Designing a minibinder against a reactivation factor subunit from Thermincola

The surface that the binder covers is a patch where strands of the target run beside a helix. Phenylalanines and leucines make much of it hydrophobic, exposed backbone offers hydrogen bonds, and lysines and arginines line its rim. The target is the small subunit of the glycerol dehydratase reactivation factor from Thermincola, or possibly one domain of it. Every structure and every change in binding here comes from prediction, not measurement.

Target sequence: MNMEQELERRPVISLLRPRGLDADRKFSKLVSAIKAGMEEESVPWLEGEEEGALSAAELALRGARQSRLGVGIGIDPACSIAVYFNRGENSEPLFLLSADWASEKVARLVGTNAARLVKKIPFKDLAGLGHKQ

Starting binder, a helical protein of 92 residues: MITLEEFKEKLKEVLKSAEEDKLSAESEEKVEEMILYAIDKGESKEVRKLLSVAFTLIVVAEVSDEEKRKEIREVIKEILEQILKLVEEEEQ

In silico complex, binder last:
Amino acid sequence: MNMEQELERRPVISLLRPRGLDADRKFSKLVSAIKAGMEEESVPWLEGEEEGALSAAELALRGARQSRLGVGIGIDPACSIAVYFNRGENSEPLFLLSADWASEKVARLVGTNAARLVKKIPFKDLAGLGHKQ
Amino acid sequence: MITLEEFKEKLKEVLKSAEEDKLSAESEEKVEEMILYAIDKGESKEVRKLLSVAFTLIVVAEVSDEEKRKEIREVIKEILEQILKLVEEEEQ
């Protein structure tokens, strides 16, 4: 990724999920709940599909790396959910929920919390990628 | 961005909320701010990991029944107390 591409995109939350599973009712409801949480906070998001057997944490990290804000959400085929805030070498998951605890209520809160995180990022940090020197 | 004093105040407020069975969206927000502080200030990997676990458990507690929530709240308290201990040791 180069600096010009980063400057041209809005700061958005990146939600990554596996390709397929649109007919899986549980999976589809959880994805919809995450989106609803972000929309309730009026924060834009982009959804992407990934191939392969990536875990929720791996998907979230990839999403965070694609996001200008460094915020990614991942959900895997087992319905585990993760959120990453990628800031340099010391990125740790903000949130890592096993499938046993994944519910529509929790998924909605995941979306809400990711959106609130975005709102806490200072405007200077959002603009800093093209800033001076 | 919050200060170290605000970090410790928020930590103690969440501890009180866990103790009183009052974990809420406000508790979630406080821990998010603490996580952002920890990332920005380069707090240890252990502190950042403990904050992530506490945050996850708070979210789960909010949707759990009373018996499960009681168990989770005790774990949250232990984690927050450990975070405070680690942060205060690093001040010295």

The binder's helix 2 lies across the target's F85, N113, L117 and K120, while helix 3 follows the strand from L94 to L96. Throughout, residues numbered below 80 are the binder's and those above 80 are the target's. Each step mutates the working design, the best so far, and is ranked against it.

The first step is T56I, in helix 3, where threonine rests on the target's F95 and hydrogen-bonds to the backbone of L96. The variant ranks lower. It has no reliable placement on the target, so its contacts cannot be read. Isoleucine branches like threonine but lacks the hydroxyl, and losing the backbone bond is the likely cost.

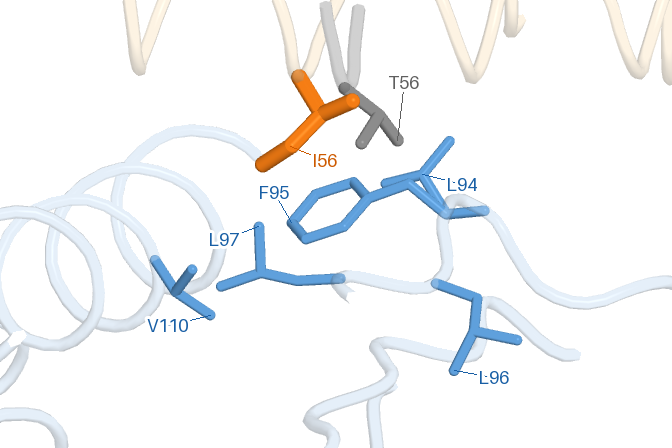
T56I beside the target's F95, L96 and L97, with the old side chain in gray, the new one in orange and target residues in blue. Only one of the repeated predictions is pictured each time, with dashes for its possible hydrogen bonds; some don't hold up in repeat predictions, and the text doesn't count them.

Next come E28Q, V59A and V63D. E28 hydrogen-bonds to the target's N113, V59 lies against F95 and L109, and V63 meets K105. Together they rank lower, and the prediction settles on no clear arrangement. Alanine may leave a hydrophobic space underfilled, but the loss cannot be assigned to any one mutation.

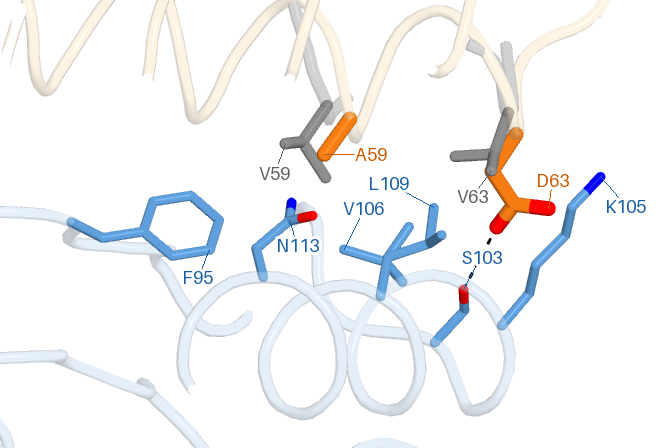
V63D and V59A near the target's F95, K105, V106 and L109.

Step 3 pairs S52W with T56I. S52 hydrogen-bonds to the target backbone at P93 and L94, as T56 does at L96. This pair ranks lower, with an uncertain binding position. Both small hydroxyl side chains along the strand are gone, and tryptophan may also be too bulky, although T56I alone already lowers the rank.

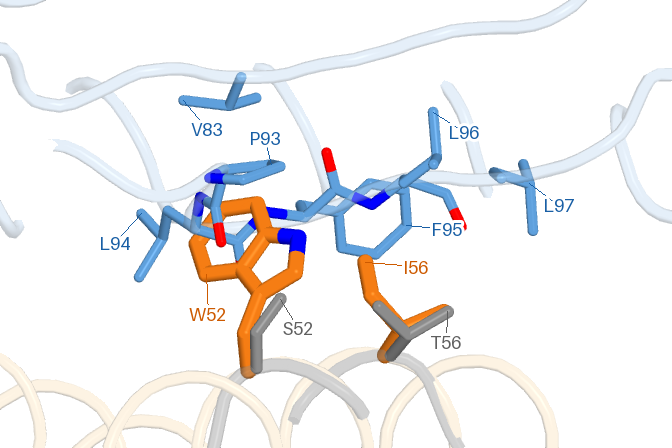
S52W and T56I, laid onto the working design's pose, along the target's P93 to L97.

R48Y and V59E alter helix 3, where R48 touches the target's N90 and V59 covers F95 and L109. The result ranks lower, and no dependable complex emerges. Burying a carboxylate among hydrophobic side chains is usually costly, which makes V59E a suspect, though the tyrosine may contribute.

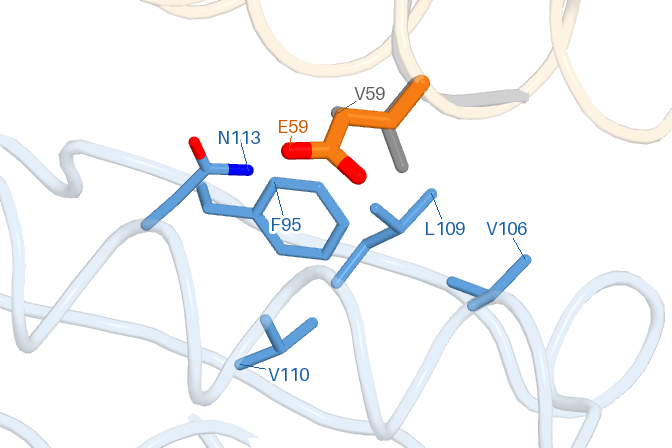
V59E, laid onto the working design's pose, near the target's F95, L109 and V110.

Step 5 combines V59L with V63G, replacing the valine on F95 and L109 and the valine on K105. It ranks higher and becomes the working design. L59 keeps the old partners and also reaches V110, while G63 only grazes K105 and V106. Elsewhere, T56 gains contact with L97, and E28 sits more closely on N113. Leucine probably fills the hydrophobic space better, but its effect is not separated from that of the glycine.

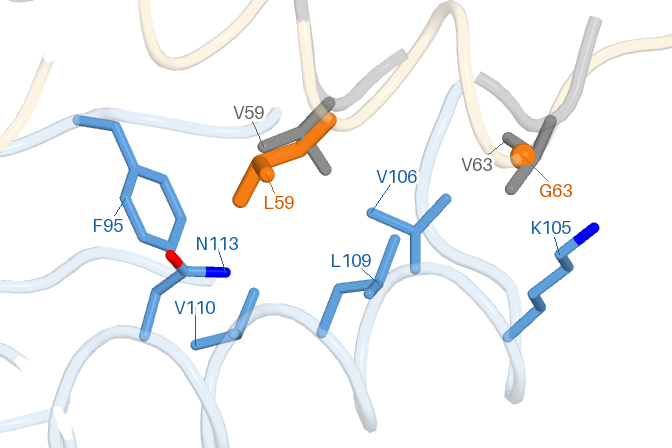
V59L and V63G facing the target's F95, K105, V106, L109 and V110.

L36F, I39S and R48K follow. In helix 2, L36 sits on the target's F85, L117 and K120, and I39 now leans on N90. R48 only brushes N90 and E92. The combination ranks far lower, and the binder finds no trustworthy position. With no contacts to inspect, this step alone cannot show which mutation matters.

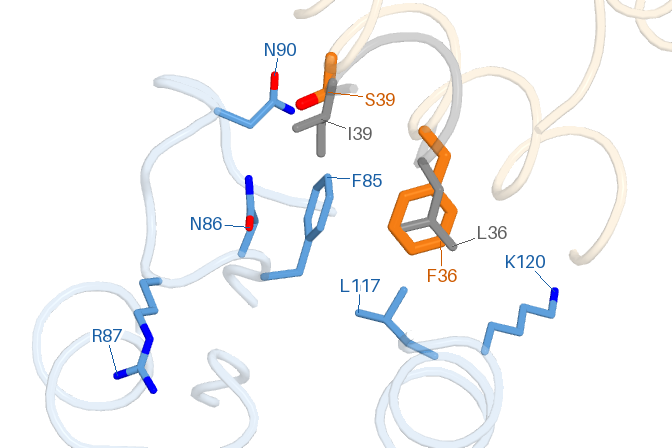
L36F and I39S near the target's F85, R87, N90, L117 and K120.

Step 7 joins L36F to F55L. L36 has the same partners as before, and F55, in helix 3, spans the target's L94, F95 and N113. The variant ranks far lower. F36 keeps F85 and L117 and trades K120 for I121, while L55 retains only F95. The binder's E29 also loses its salt bridge to R116, and E32 comes off L117. The smaller residue at 55 may leave a gap between the target's strand and helix, though either mutation could have shifted the fit.

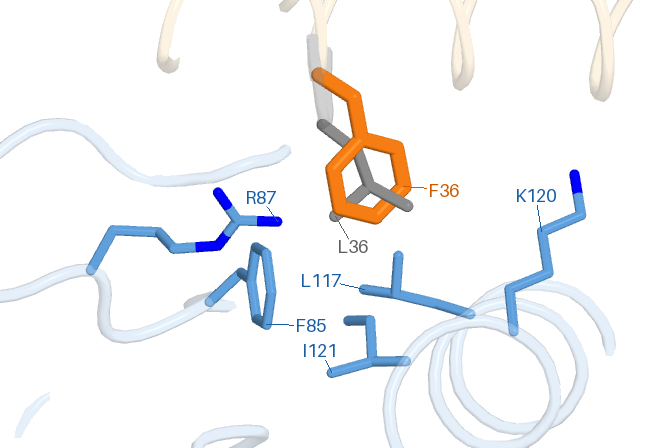
L36F among the target's F85, R87, L117, K120 and I121.

I39S is then tried alone, changing the isoleucine that leans on the target's N90. It ranks far lower, with no convincing docked structure. Serine is smaller and polar, so it may remove cover from this loop or weaken the binder's own helix packing. This mutation could be enough to explain step 6.

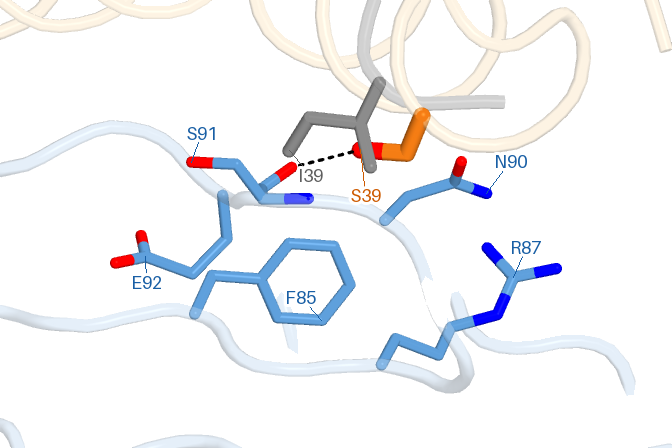
I39S beside the target's F85, R87 and N90.

Step 9 brings E32I, L36F and V47I. E32 contacts the target's N113 and L117 and forms a salt bridge with K120. L36 lies on F85, L117 and K120, and V47, in helix 3, has no lasting contact with the target. The variant ranks higher, and all three mutations are carried forward. I32 nestles among N113, R116, L117 and K120, and F36 adds R87 and I121 to the leucine's partners. The binder's E33 now pairs with K120, while F55 loses F95.

Arginine and lysine have long hydrocarbon stems, so this charged rim can plausibly accept hydrophobic packing while a neighboring glutamate meets the charge. No single mutation can take the credit, and L36F has now appeared in both higher- and lower-ranked variants.

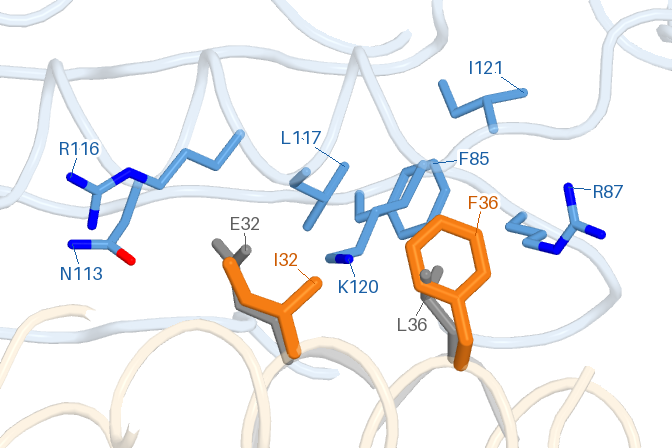
L36F and E32I against the target's F85, R87, N113, R116, L117, K120 and I121.

V75K changes a helix 4 valine that makes no steady contact with the target. It ranks higher and joins the working design. The lysine also stays clear of the target, so the contacts do not explain the gain. An effect on the binder's own fold or overall charge is possible.

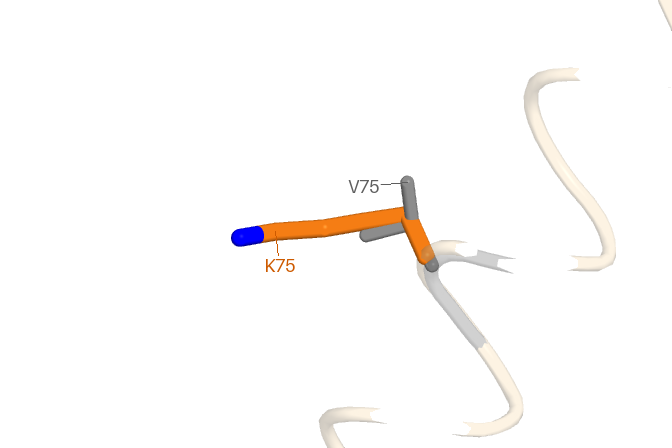
V75K, with no target residue close enough to be drawn.

Step 11 introduces F36Y, I39T and K45L. F36 is surrounded by the target's F85, R87, L117, K120 and I121, I39 rests on R87 and N90, and K45 skims E92. This set ranks far lower. Y36 reaches P122 but gives up L117 and K120, T39 touches F85 in place of its former partners, and L45 settles against E92. The tyrosine hydroxyl may push the ring out of position, and a smaller, polar residue at 39 echoes I39S, but neither is isolated here.

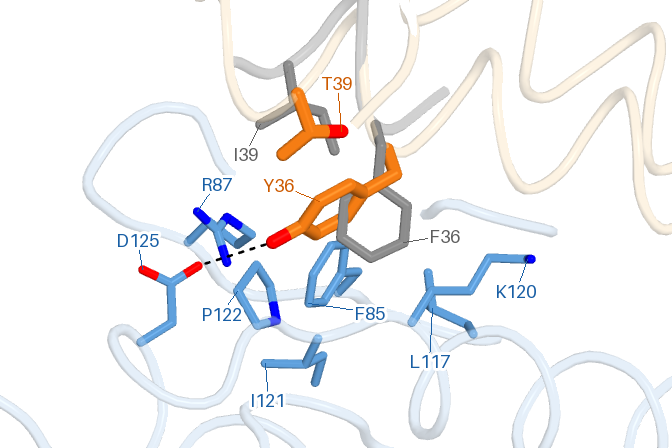
F36Y and I39T near the target's F85, R87, L117, K120, I121 and P122.

E28R, E33R and T56I are tested together. E28 hydrogen-bonds to the target's N113 and forms a salt bridge with R116, E33 pairs with K120, and T56 contacts F95 and L97 while bonding to the L96 backbone. The design ranks far lower. R28 hardly meets L109 and N113, R33 has no steady partner, and I56 keeps only F95. The hold of I32 on R116 and L117 goes too, as does the bond from S52 to P93. Placing positive charges opposite a positive rim probably compounds the loss of the threonine hydroxyl.

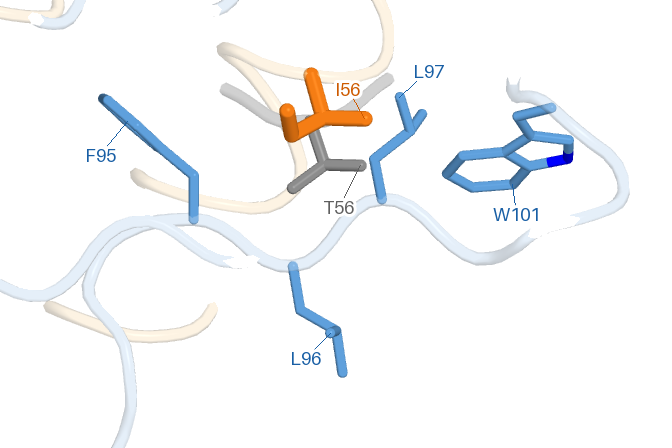
T56I beside the target's F95, L96, L97 and W101.

Step 13 makes I32Y, I35W and K68F. I32 sits among the target's N113, R116, L117 and K120, I35 touches L94, and K68, in helix 4, is just within reach of W101. The three aromatics rank far lower. Yet Y32 adds L94 and bonds to the backbone of N113 and L117, W35 spreads over F85, P93, L94 and L117 and bonds to the P93 backbone, and F68 lies on W101. Meanwhile E29 and E33 lose interactions with K120. The large rings may displace helix 2, and more contacts need not mean stronger predicted binding.

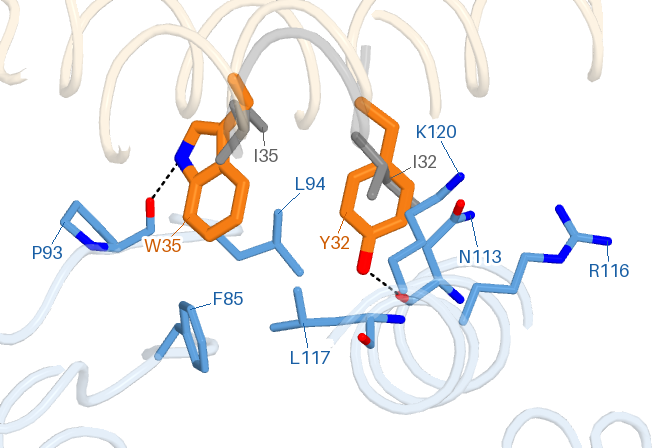
I32Y and I35W near the target's F85, P93, L94, N113, L117 and K120.

E28G and D40E change two acids in helix 2. E28 engages the target's N113 and R116, and D40 forms a salt bridge with R87. The pair ranks far lower. G28 scarcely touches N113, while E40 keeps the bridge but comes close to the like-charged D125. I32 also slips off R116 and K120. Lost polar bonds, a helix loosened by glycine and the new repulsion could all contribute.

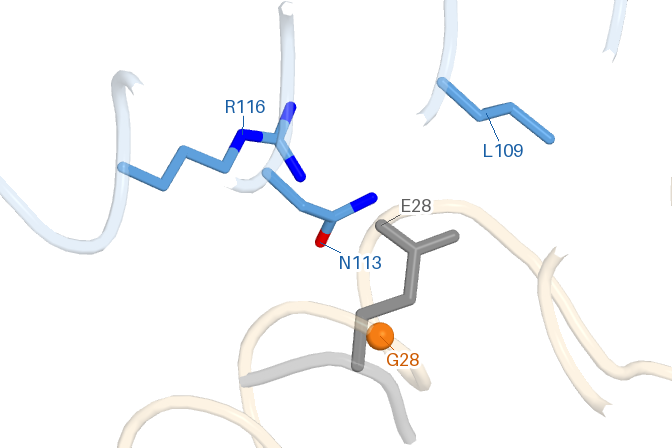
E28G near the target's L109, N113 and R116.

Step 15 is I32R alone, at the isoleucine set among the target's N113, R116, L117 and K120. It ranks far lower. R32 hydrogen-bonds to N113 but leaves L117 and K120 and presses its positive charge close to R116. The salt bridge from E28 to R116 disappears as well. Repulsion and lost hydrophobic packing are the likely causes.

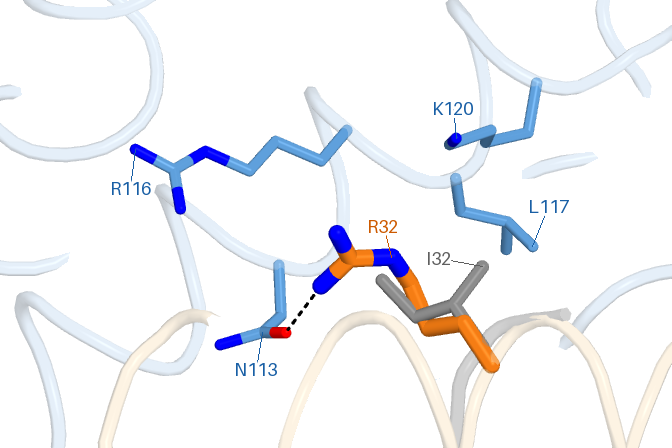
I32R among the target's N113, R116, L117 and K120.

E28M, E29H and F55Y come next. E28 bonds to the target's N113 and R116, E29 now forms a salt bridge with K120, and F55 lies on L94 and N113. These mutations rank far lower. M28 merely rests on N113, H29 makes glancing contact with K120, Y55 moves to F95, and I32 loses N113, R116 and L117. Removing both acids plausibly loosens helix 2 from the rim, though the tyrosine may share the responsibility.

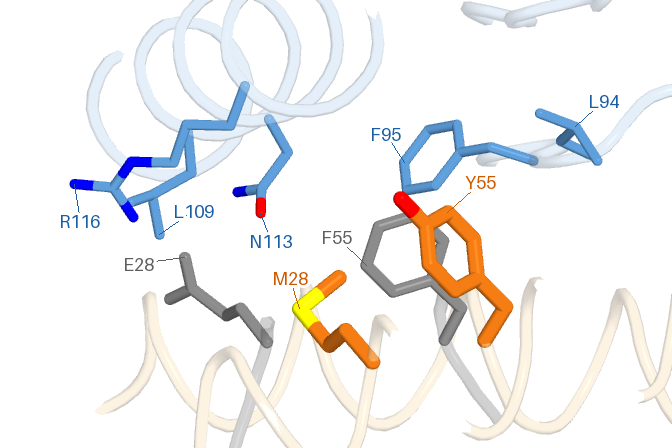
E28M and F55Y near the target's L94, F95, L109, N113 and R116.

L59F replaces the leucine that lies against the target's F95, L109 and V110. The variant ranks far lower. F59 keeps those partners and adds N113, so lost contacts do not explain the drop. The rigid ring may be too large for a space that accommodates leucine.

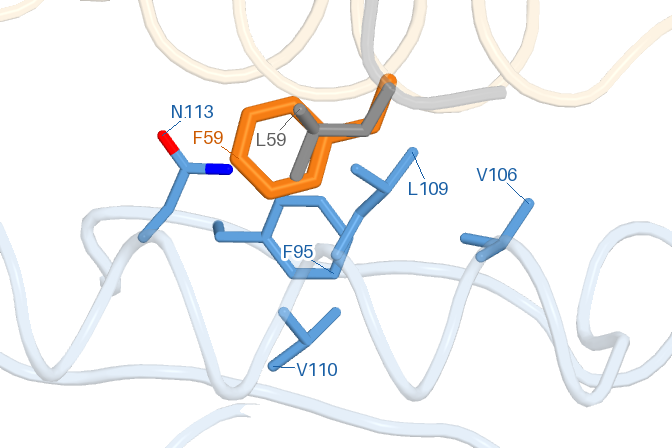
L59F facing the target's F95, L109, V110 and N113.

The best design overall is the one from step 10, carrying E32I, L36F, V47I, V59L, V63G and V75K. It ranks far higher than the starting binder, and its interface is predicted with confidence.

Final binder: MITLEEFKEKLKEVLKSAEEDKLSAESEEKVIEMIFYAIDKGESKEIRKLLSVAFTLILVAEGSDEEKRKEIREKIKEILEQILKLVEEEEQ

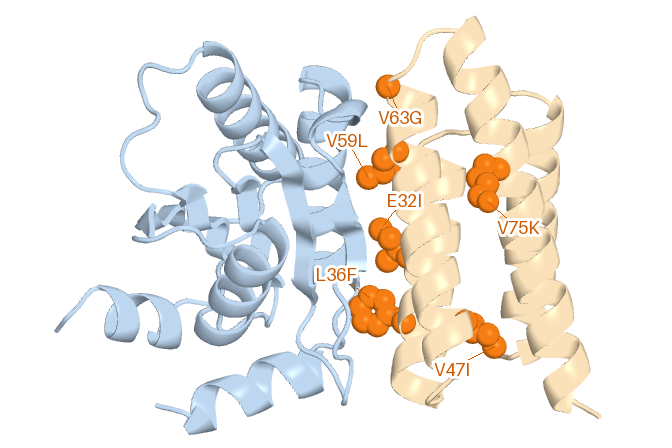
The whole final complex, with the target in pale blue, the binder in pale orange and the side chains that differ from the start as orange spheres.

For this target, the predictions favor hydrophobic side chains of well-matched size. These are leucine at binder position 59 against the target's F95, L109 and V110, isoleucine at 32 against L117 and the stems of R116 and K120, and isoleucine at 39 by R87 and N90. The best design also has F36 over F85, L117 and I121, with I35 and F55 on L94, although these choices were only tested alongside other mutations. Lysine at 75 is favored for reasons the interface does not reveal.

Around this core, the predictions favor small hydroxyl residues at 52 and 56 to bond with the target's strand backbone, with the clearer evidence at 56. They also appear to favor acids at 28, 29, 33 and 40 facing R116, K120 and R87, though none was varied alone. The choices to avoid are arginine at 32, serine at 39, isoleucine at 56 and phenylalanine at 59, and probably also a buried charge at 59, oversized rings at 32 and 35, or added positive charge opposite the target's basic rim.